# Side-chain swaps in a nanobody against a Pseudomonadota heme-binding protein

The target is a heme-binding protein from Pseudomonadota, or possibly one domain of it.

Target sequence: MKRFTLAVAFGLHLFCAPIASAAGVTQLQTLGADAAVRLTDAAKRFAEDRKLAVSIVVVDVSGHFLSGVRMDGAPFATFDVARGKAIASAATGGASGAELVKRYQANPIVFGQMSSLVYGGPVFPSQGSLGIYVGGRLVGAVGVSGGPSDVDEEIGRRGVVAIGATEAP

Starting nanobody, numbered sequentially along the chain: QVQLVESGGGLVQAGGSLRLSCAASGSVSSIDATGWYRQAPGKERELVAAIARRSPRTYYADSVKGRFTISRDNAKNTVYLQMNSLKPEDTAVYYCAALGMRDISGYWGQGTQVTVSS

Here is the predicted structure of the unmutated complex.
Amino acid sequence: MKRFTLAVAFGLHLFCAPIASAAGVTQLQTLGADAAVRLTDAAKRFAEDRKLAVSIVVVDVSGHFLSGVRMDGAPFATFDVARGKAIASAATGGASGAELVKRYQANPIVFGQMSSLVYGGPVFPSQGSLGIYVGGRLVGAVGVSGGPSDVDEEIGRRGVVAIGATEAP
Amino acid sequence: QVQLVESGGGLVQAGGSLRLSCAASGSVSSIDATGWYRQAPGKERELVAAIARRSPRTYYADSVKGRFTISRDNAKNTVYLQMNSLKPEDTAVYYCAALGMRDISGYWGQGTQVTVSS
Repeated sequence: MKRFTLAVAFGLHLFCAPIASAAGVTQLQTLGADAAVRLTDAAKRFAEDRKLAVSIVVVDVSGHFLSGVRMDGAPFATFDVARGKAIASAATGGASGAELVKRYQANPIVFGQMSSLVYGGPVFPSQGSLGIYVGGRLVGAVGVSGGPSDVDEEIGRRGVVAIGATEAP
Repeated sequence: QVQLVESGGGLVQAGGSLRLSCAASGSVSSIDATGWYRQAPGKERELVAAIARRSPRTYYADSVKGRFTISRDNAKNTVYLQMNSLKPEDTAVYYCAALGMRDISGYWGQGTQVTVSS
């Protein structure tokens, strides 16, 4: 009996398990792991060409980790900062880190004191992160830390472009 | 836009209890966290308690921990502050505030007076 359940899971085709819509679920488009790895690799190669050692983190629309690297020579803290930057962009509907700095300065009390409650950790409003859009939809975010902040942003941008995505809808 | 309306303030004896309510209207789906601030005369406004809209995470200031409880009813778009074992130093105007992460917005209510007499 248990073995027949596994055989149904291998119906092979196409998407093979029935979509489980009966429990009030919905479909969520988010960046896939293979695309996240390609994004990370392209960003890393751009940083290498610039002689920079950075951390790069890609998260899905919910702020959950998909792919990342701390390059040789990047200080260990850069991974956590890159992750916090990526989460900040995902949490704010795709706002870039540069935009988040402006918004934080406009609403510092409530944003500064309560934003960490939403994701259980610091929201890092600092330049060096971008939303990732495919077909006009936000599908994730990328964060970079370890270089000058405008260069960190450009490293992330090069990864986004490399997978055929955009940084705006 | 989000509008916040506080209720439940008043005069109470020390050791007593009050329950504050914060009803939200407008673009309420944009709210990700709601908190209670208080401001006594001549003091800065301080965060007393806060609750996430979509997780069980809460915050309490040390001065109220064990005496105050924040809770929510998302179906009614209302956040509550149960204040027990009230002390005269709890006397303040209590403000509801809401955070929307997606539009990076902070909203404030008008405030409700809580007065604790000895």

All structures and effects on binding described here are computed predictions, and none has been measured.

Trial 1. Arg102 in the binder's CDR3 is swapped to Tyr, and predicted binding is essentially unchanged. The arginine only grazes target Ala91, Thr92, Gly93 and Arg103. The tyrosine rests against Thr92 and Gly93, and its backbone hydrogen-bonds to Arg103. This closer contact brings no clear benefit, so the starting design remains the incumbent, the best design so far.

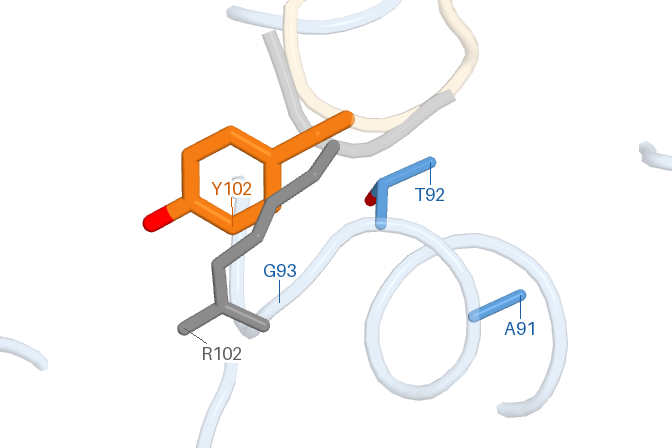
Arg102 to Tyr near target Ala91, Thr92 and Gly93, with the old side chain in gray, the new one in orange and target residues in blue. Here and below, any dashes link polar atoms that lie close in one sampled model; the description keeps to bonds found in a majority of the models.

Trial 2. Two CDR3 swaps, Met101 to Gln and Ile104 to Trp, together reduce predicted binding. In the incumbent, Met101 lies against target Phe111, Ser115, Val118, Tyr119 and Val123, while Ile104 contacts target Thr92, Leu100, Arg103 and Phe111. The variant has no reliable binding pose. A polar amide may suit the first, largely hydrophobic patch poorly, or tryptophan may be too bulky for the second. Neither swap is kept.

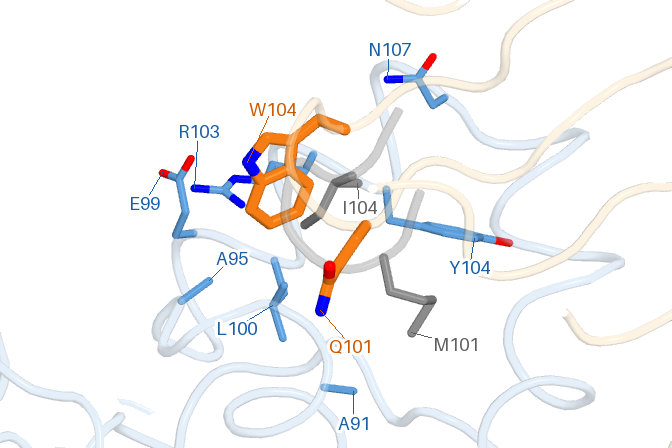
Ile104 to Trp and Met101 to Gln, overlaid on the incumbent's pose, with target Ala91, Leu100, Arg103, Tyr104 and Asn107.

Trial 3. Gly106 to Ser, in CDR3, is predicted to improve binding. Glycine hardly reaches target Asn107 and Val110, whereas serine hydrogen-bonds to the first and packs against the second. A small polar side chain plausibly suits this spot, where a loop amide adjoins a hydrophobic helix residue. Elsewhere, binder Ile104 gains contact with target Tyr104, and binder Tyr37 loses target Ile109. The variant becomes the incumbent.

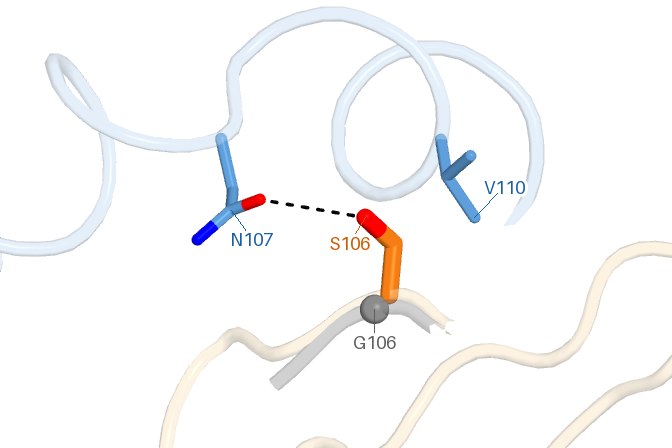
Gly106 to Ser, with target Asn107 and Val110.

Trial 4. With Tyr59 to Arg in CDR2, predicted affinity is much higher. The tyrosine merely brushes target Leu117. The arginine packs against that leucine and forms hydrogen bonds to target Ser116 and the backbone of Gln113. Its long, flexible chain and several hydrogen-bond donors probably let it reach polar groups on the helix that the rigid ring misses. Arg59 joins Ser106 in the incumbent.

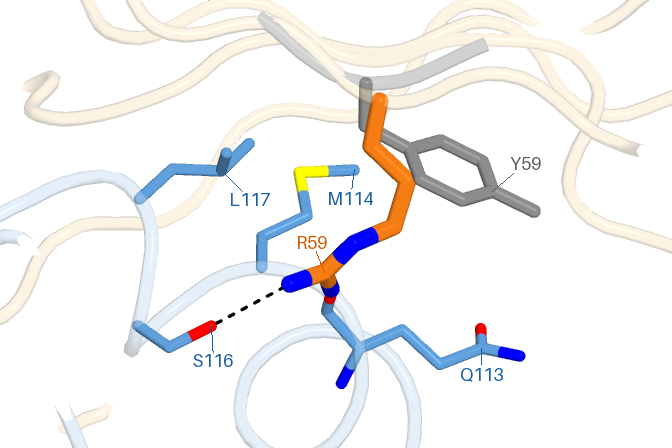
Tyr59 to Arg, with target Gln113, Met114, Ser116 and Leu117.

Trial 5. Gly100 to Asp and Arg102 to Ile, both in CDR3, lower predicted affinity. Binder position 100 has no stable target contact before or after, and position 102 keeps the backbone hydrogen bond to target Arg103 that it has in the incumbent. Nearby, binder Ile104 trades contact with target Tyr104 for Thr92. These small shifts do not clearly explain the loss, and the incumbent stands.

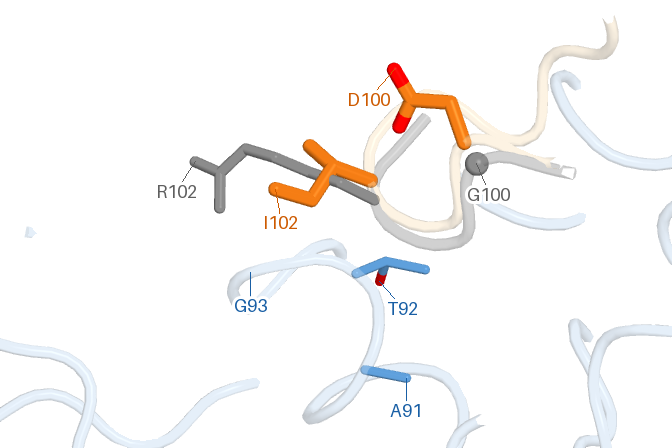
Arg102 to Ile and Gly100 to Asp, with target Ala91, Thr92 and Gly93.

Trial 6. Swapping CDR3 Ile104 to Glu is predicted to impair binding severely. Isoleucine sits among target Leu100, Arg103, Tyr104 and Phe111, with a backbone hydrogen bond to Asn107. With glutamate, no dependable pose emerges. The likely reason is the cost of burying a carboxylate among mostly hydrophobic groups, which the neighboring target arginine apparently cannot offset. The incumbent keeps Ile104.

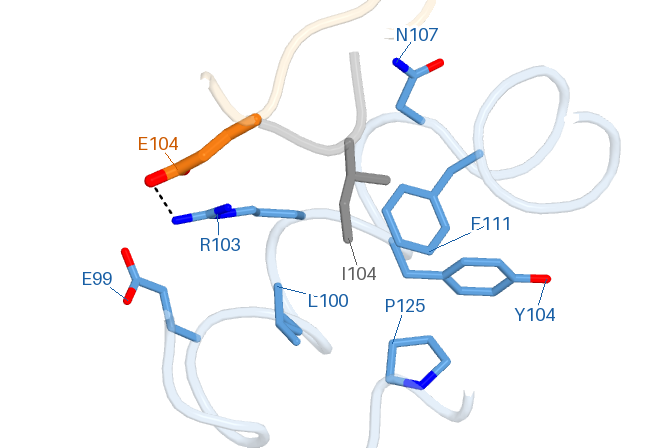
Ile104 to Glu, with target Leu100, Arg103, Tyr104, Asn107 and Phe111.

Trial 7. Three swaps at the start of CDR3, Ala97 to Tyr, Ala98 to Val and Leu99 to Gln, greatly reduce predicted binding. Both alanines lie at the fringe of target Val110, and Ala97 also grazes Met114. Binder Leu99 packs against target Val110, Phe111, Met114 and Ser115. The variant cannot be placed with confidence. Losing leucine from this hydrophobic helix face is a plausible cause, but so is crowding by the two larger side chains. All three swaps are dropped.

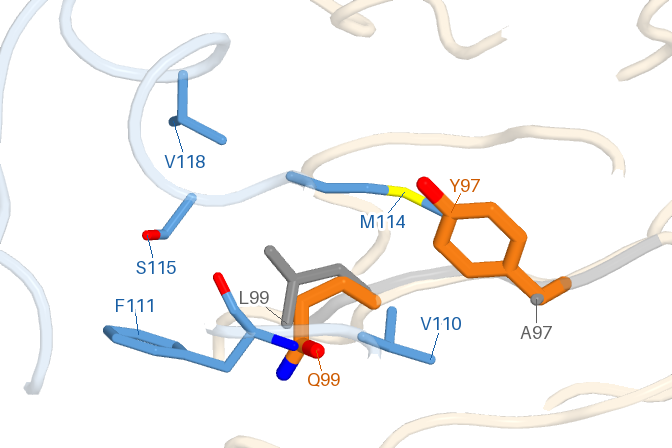
Leu99 to Gln and Ala97 to Tyr, overlaid on the incumbent's pose, with target Val110, Phe111, Met114, Ser115 and Val118.

Trial 8. Arg57 to Ala, in CDR2, reduces predicted binding. The arginine hydrogen-bonds to the backbone of target Leu117 and lies against Leu117 and Gly120, where the helix gives way to a loop. Alanine retains only a faint contact with Leu117. Elsewhere, binder Tyr37 gains target Ile109 and Val110, Met101 loses target Val123, and Ile104 exchanges target Tyr104 for Thr92. The missing reach and hydrogen bond probably account for the decline, and Arg57 stays.

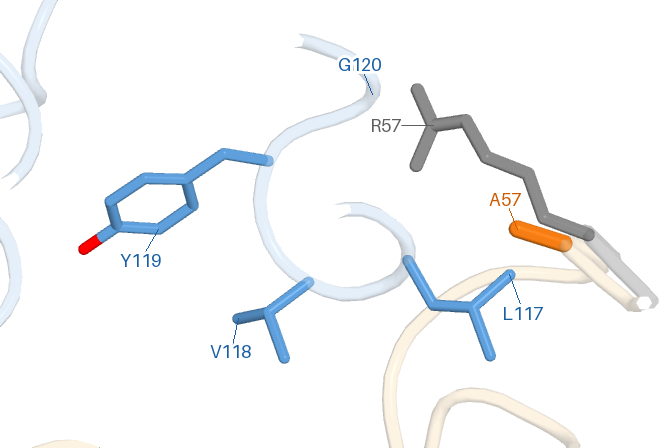
Arg57 to Ala, with target Leu117, Val118, Tyr119 and Gly120.

Trial 9. Ser55 to Ala and Arg59 to Pro in CDR2 are combined with Arg102 to Tyr in CDR3, and predicted affinity is far lower. No reliable pose is found. Ser55 has only marginal contact with target Leu117 to lose, and Tyr102 is neutral on its own in trial 1. Suspicion therefore falls on proline, which cannot supply Arg59's hydrogen bonds to target Gln113 and Ser116 and may distort the binder's strand. The incumbent is retained.

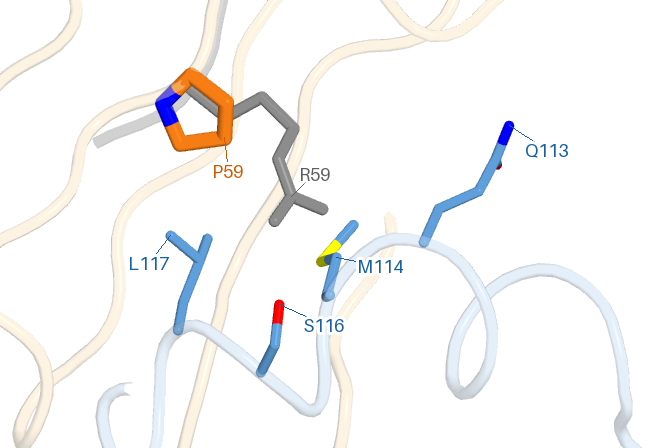
Arg59 to Pro, overlaid on the incumbent's pose, with target Gln113, Met114, Ser116 and Leu117.

Trial 10. Arg59 to Tyr in CDR2, together with Gly100 to Asp and Arg102 to Ile in CDR3, is predicted to impair binding strongly. The restored tyrosine loses the hydrogen bonds to target Gln113 and Ser116 and only skims Leu117. Binder positions 100 and 102 behave as in trial 5, and Ile104 again loses target Tyr104. The two variants differ only at position 59, so the larger drop here supports the value of arginine. Nothing is carried forward.

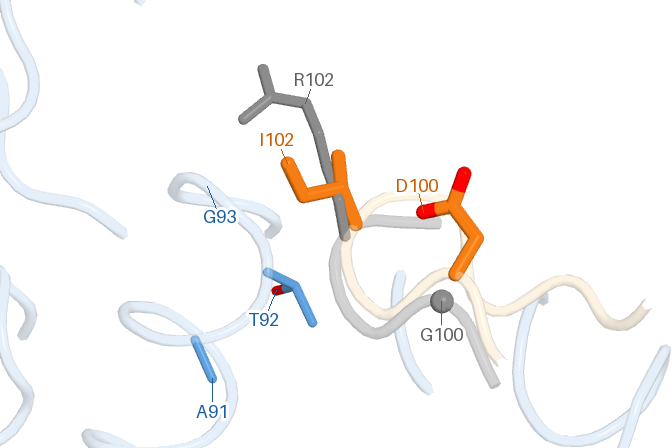
Arg102 to Ile and Gly100 to Asp, with target Ala91, Thr92 and Gly93.

Trial 11. After Met101 to Ser and Asp103 to Glu in CDR3, predicted binding is sharply reduced. The variant lacks a credible pose. Serine is too short and polar to replace methionine across target Phe111, Val118, Tyr119 and Val123. Binder Asp103 forms a salt bridge with target Arg103, and glutamate, though equally charged, may be too long to preserve its geometry. Either swap could be responsible, and both are discarded.

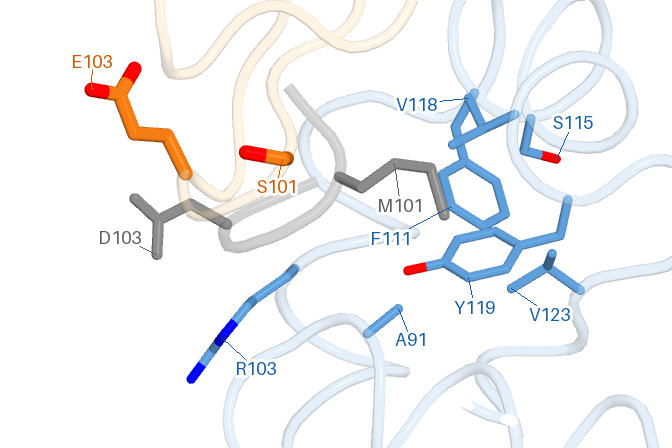
Met101 to Ser and Asp103 to Glu, overlaid on the incumbent's pose, with target Arg103, Phe111, Val118, Tyr119 and Val123.

Trial 12. Asp32 to Tyr, in CDR1, makes predicted affinity much lower. The short aspartate packs against target Val118, whereas the tyrosine variant yields no trustworthy pose. An aromatic ring might seem a better partner for valine, but there is probably too little room for one here. The incumbent keeps Asp32.

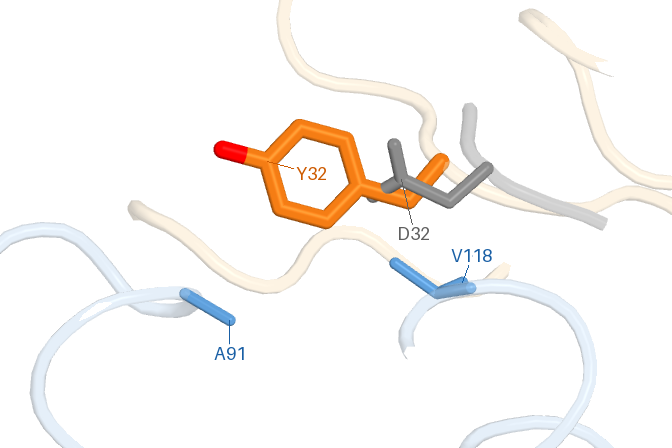
Asp32 to Tyr, with target Ala91 and Val118.

Trial 13. Ser55 to Ala in CDR2 and Ile104 to Met in CDR3 together improve predicted binding. Binder position 55 gives up its slight contact with target Leu117. Methionine keeps isoleucine's contacts with target Leu100, Arg103, Tyr104 and Phe111 and adds Thr92 and Pro125. Two backbone hydrogen bonds disappear, from binder position 104 to target Asn107 and from binder Arg102 to target Arg103. A longer, flexible hydrophobic chain may fill the pocket better, although the methionine swap is not tested alone. Both swaps enter the incumbent.

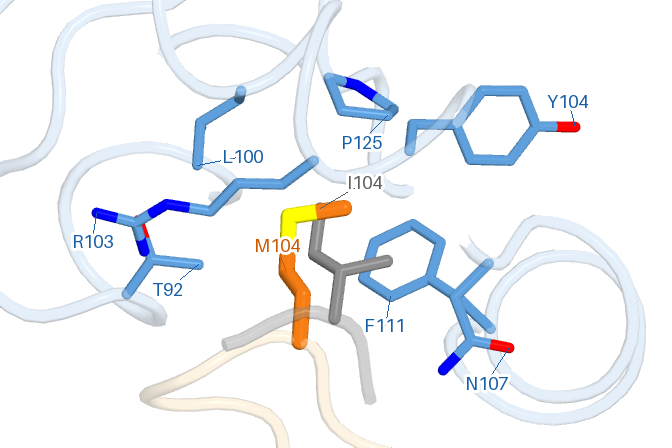
Ile104 to Met, with target Thr92, Leu100, Arg103, Tyr104, Phe111 and Pro125.

Trial 14. Ala50 to Gly in CDR2, with Arg102 to Gln and Ser105 to Lys in CDR3, greatly reduces predicted binding. Alanine packs against target Met114, but glycine scarcely reaches it or Leu117. Binder Ala33 also loses Met114, while Tyr37 gains target Val110. Gln102 settles against target Thr92, and Lys105, like serine, only brushes target Asn107. Looser packing around Met114 is the most visible defect, though the three swaps cannot be separated. The incumbent stands.

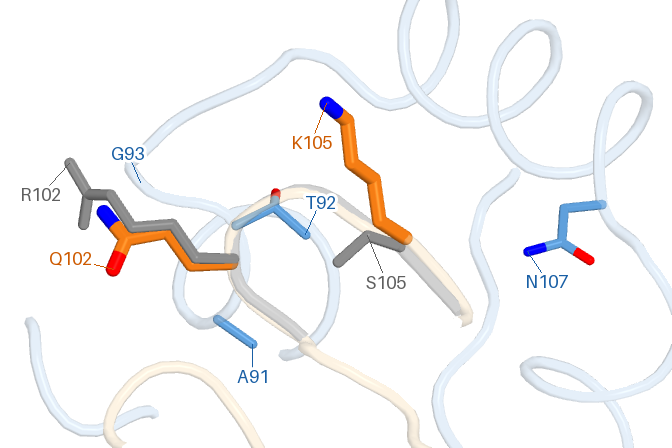
Arg102 to Gln and Ser105 to Lys, with target Ala91, Thr92, Gly93 and Asn107.

Trial 15. Asp32 to Ser in CDR1, with Gly100 to Val and Arg102 to Tyr in CDR3, is predicted to improve binding. Serine maintains the contact with target Val118, consistent with a need for a small side chain, and removes a charge beside that hydrophobic residue. Val100, like glycine, makes no steady target contact. Tyr102 packs against target Thr92 and Gly93, which arginine only grazes, but the same packing brings no gain in trial 1. The contacts do not settle which swap helps, and all three are carried forward.

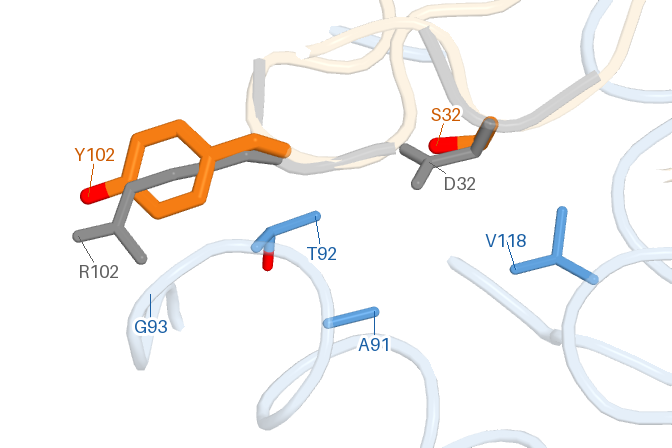
Arg102 to Tyr and Asp32 to Ser, with target Ala91, Thr92, Gly93 and Val118.

This last incumbent is the best design overall, with a confidently modelled interface and much higher predicted affinity than the starting nanobody. It differs from the start at Ser32, Ala55, Arg59, Val100, Tyr102, Met104 and Ser106.

Final sequence: QVQLVESGGGLVQAGGSLRLSCAASGSVSSISATGWYRQAPGKERELVAAIARRAPRTRYADSVKGRFTISRDNAKNTVYLQMNSLKPEDTAVYYCAALVMYDMSSYWGQGTQVTVSS

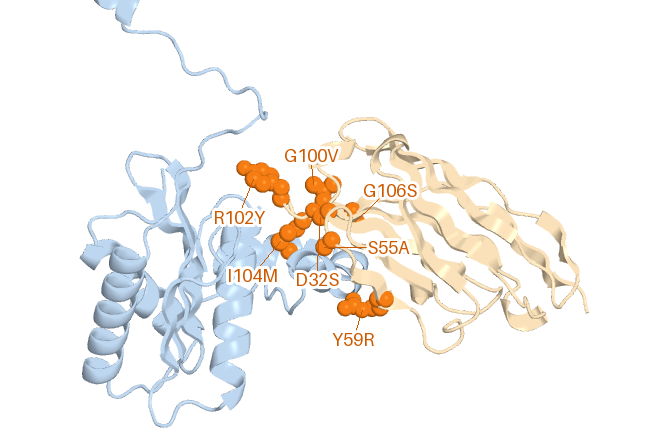
The whole final complex, with the target in pale blue, the binder in pale orange and the side chains that differ from the start as orange spheres.

The predictions favor a binder that covers the target's helical stretch from Val110 to Tyr119 with hydrophobic side chains. Binder Leu99 and Met101 span Phe111 and its neighbors, Ala33 and Ala50 fit against Met114, and framework Tyr37, Leu47 and Trp108 cover Val110 and Gln113 between them. Binder position 104 suits a medium-sized hydrophobic residue, isoleucine or probably better methionine, in the pocket lined by target Leu100, Arg103, Tyr104 and Phe111.

Around this core, the predictions favor hydrogen-bond donors with enough reach. Arg59, the largest gain from a single swap, engages target Gln113 and Ser116, and Arg57 engages the backbone near the helix end. Serine is preferred to glycine at binder position 106, beside target Asn107 and Val110. Position 32 appears to need a small residue, while position 102 accepts either arginine or tyrosine.

The predictions most clearly disfavor glutamate at binder position 104, tyrosine at 32 or 59, and alanine at 57. Polar replacements for Leu99 or Met101, added bulk at 97 and 98, tryptophan at 104, proline at 59, glycine at 50 and glutamate at 103 also look unfavorable, although each appears only in combination with other swaps.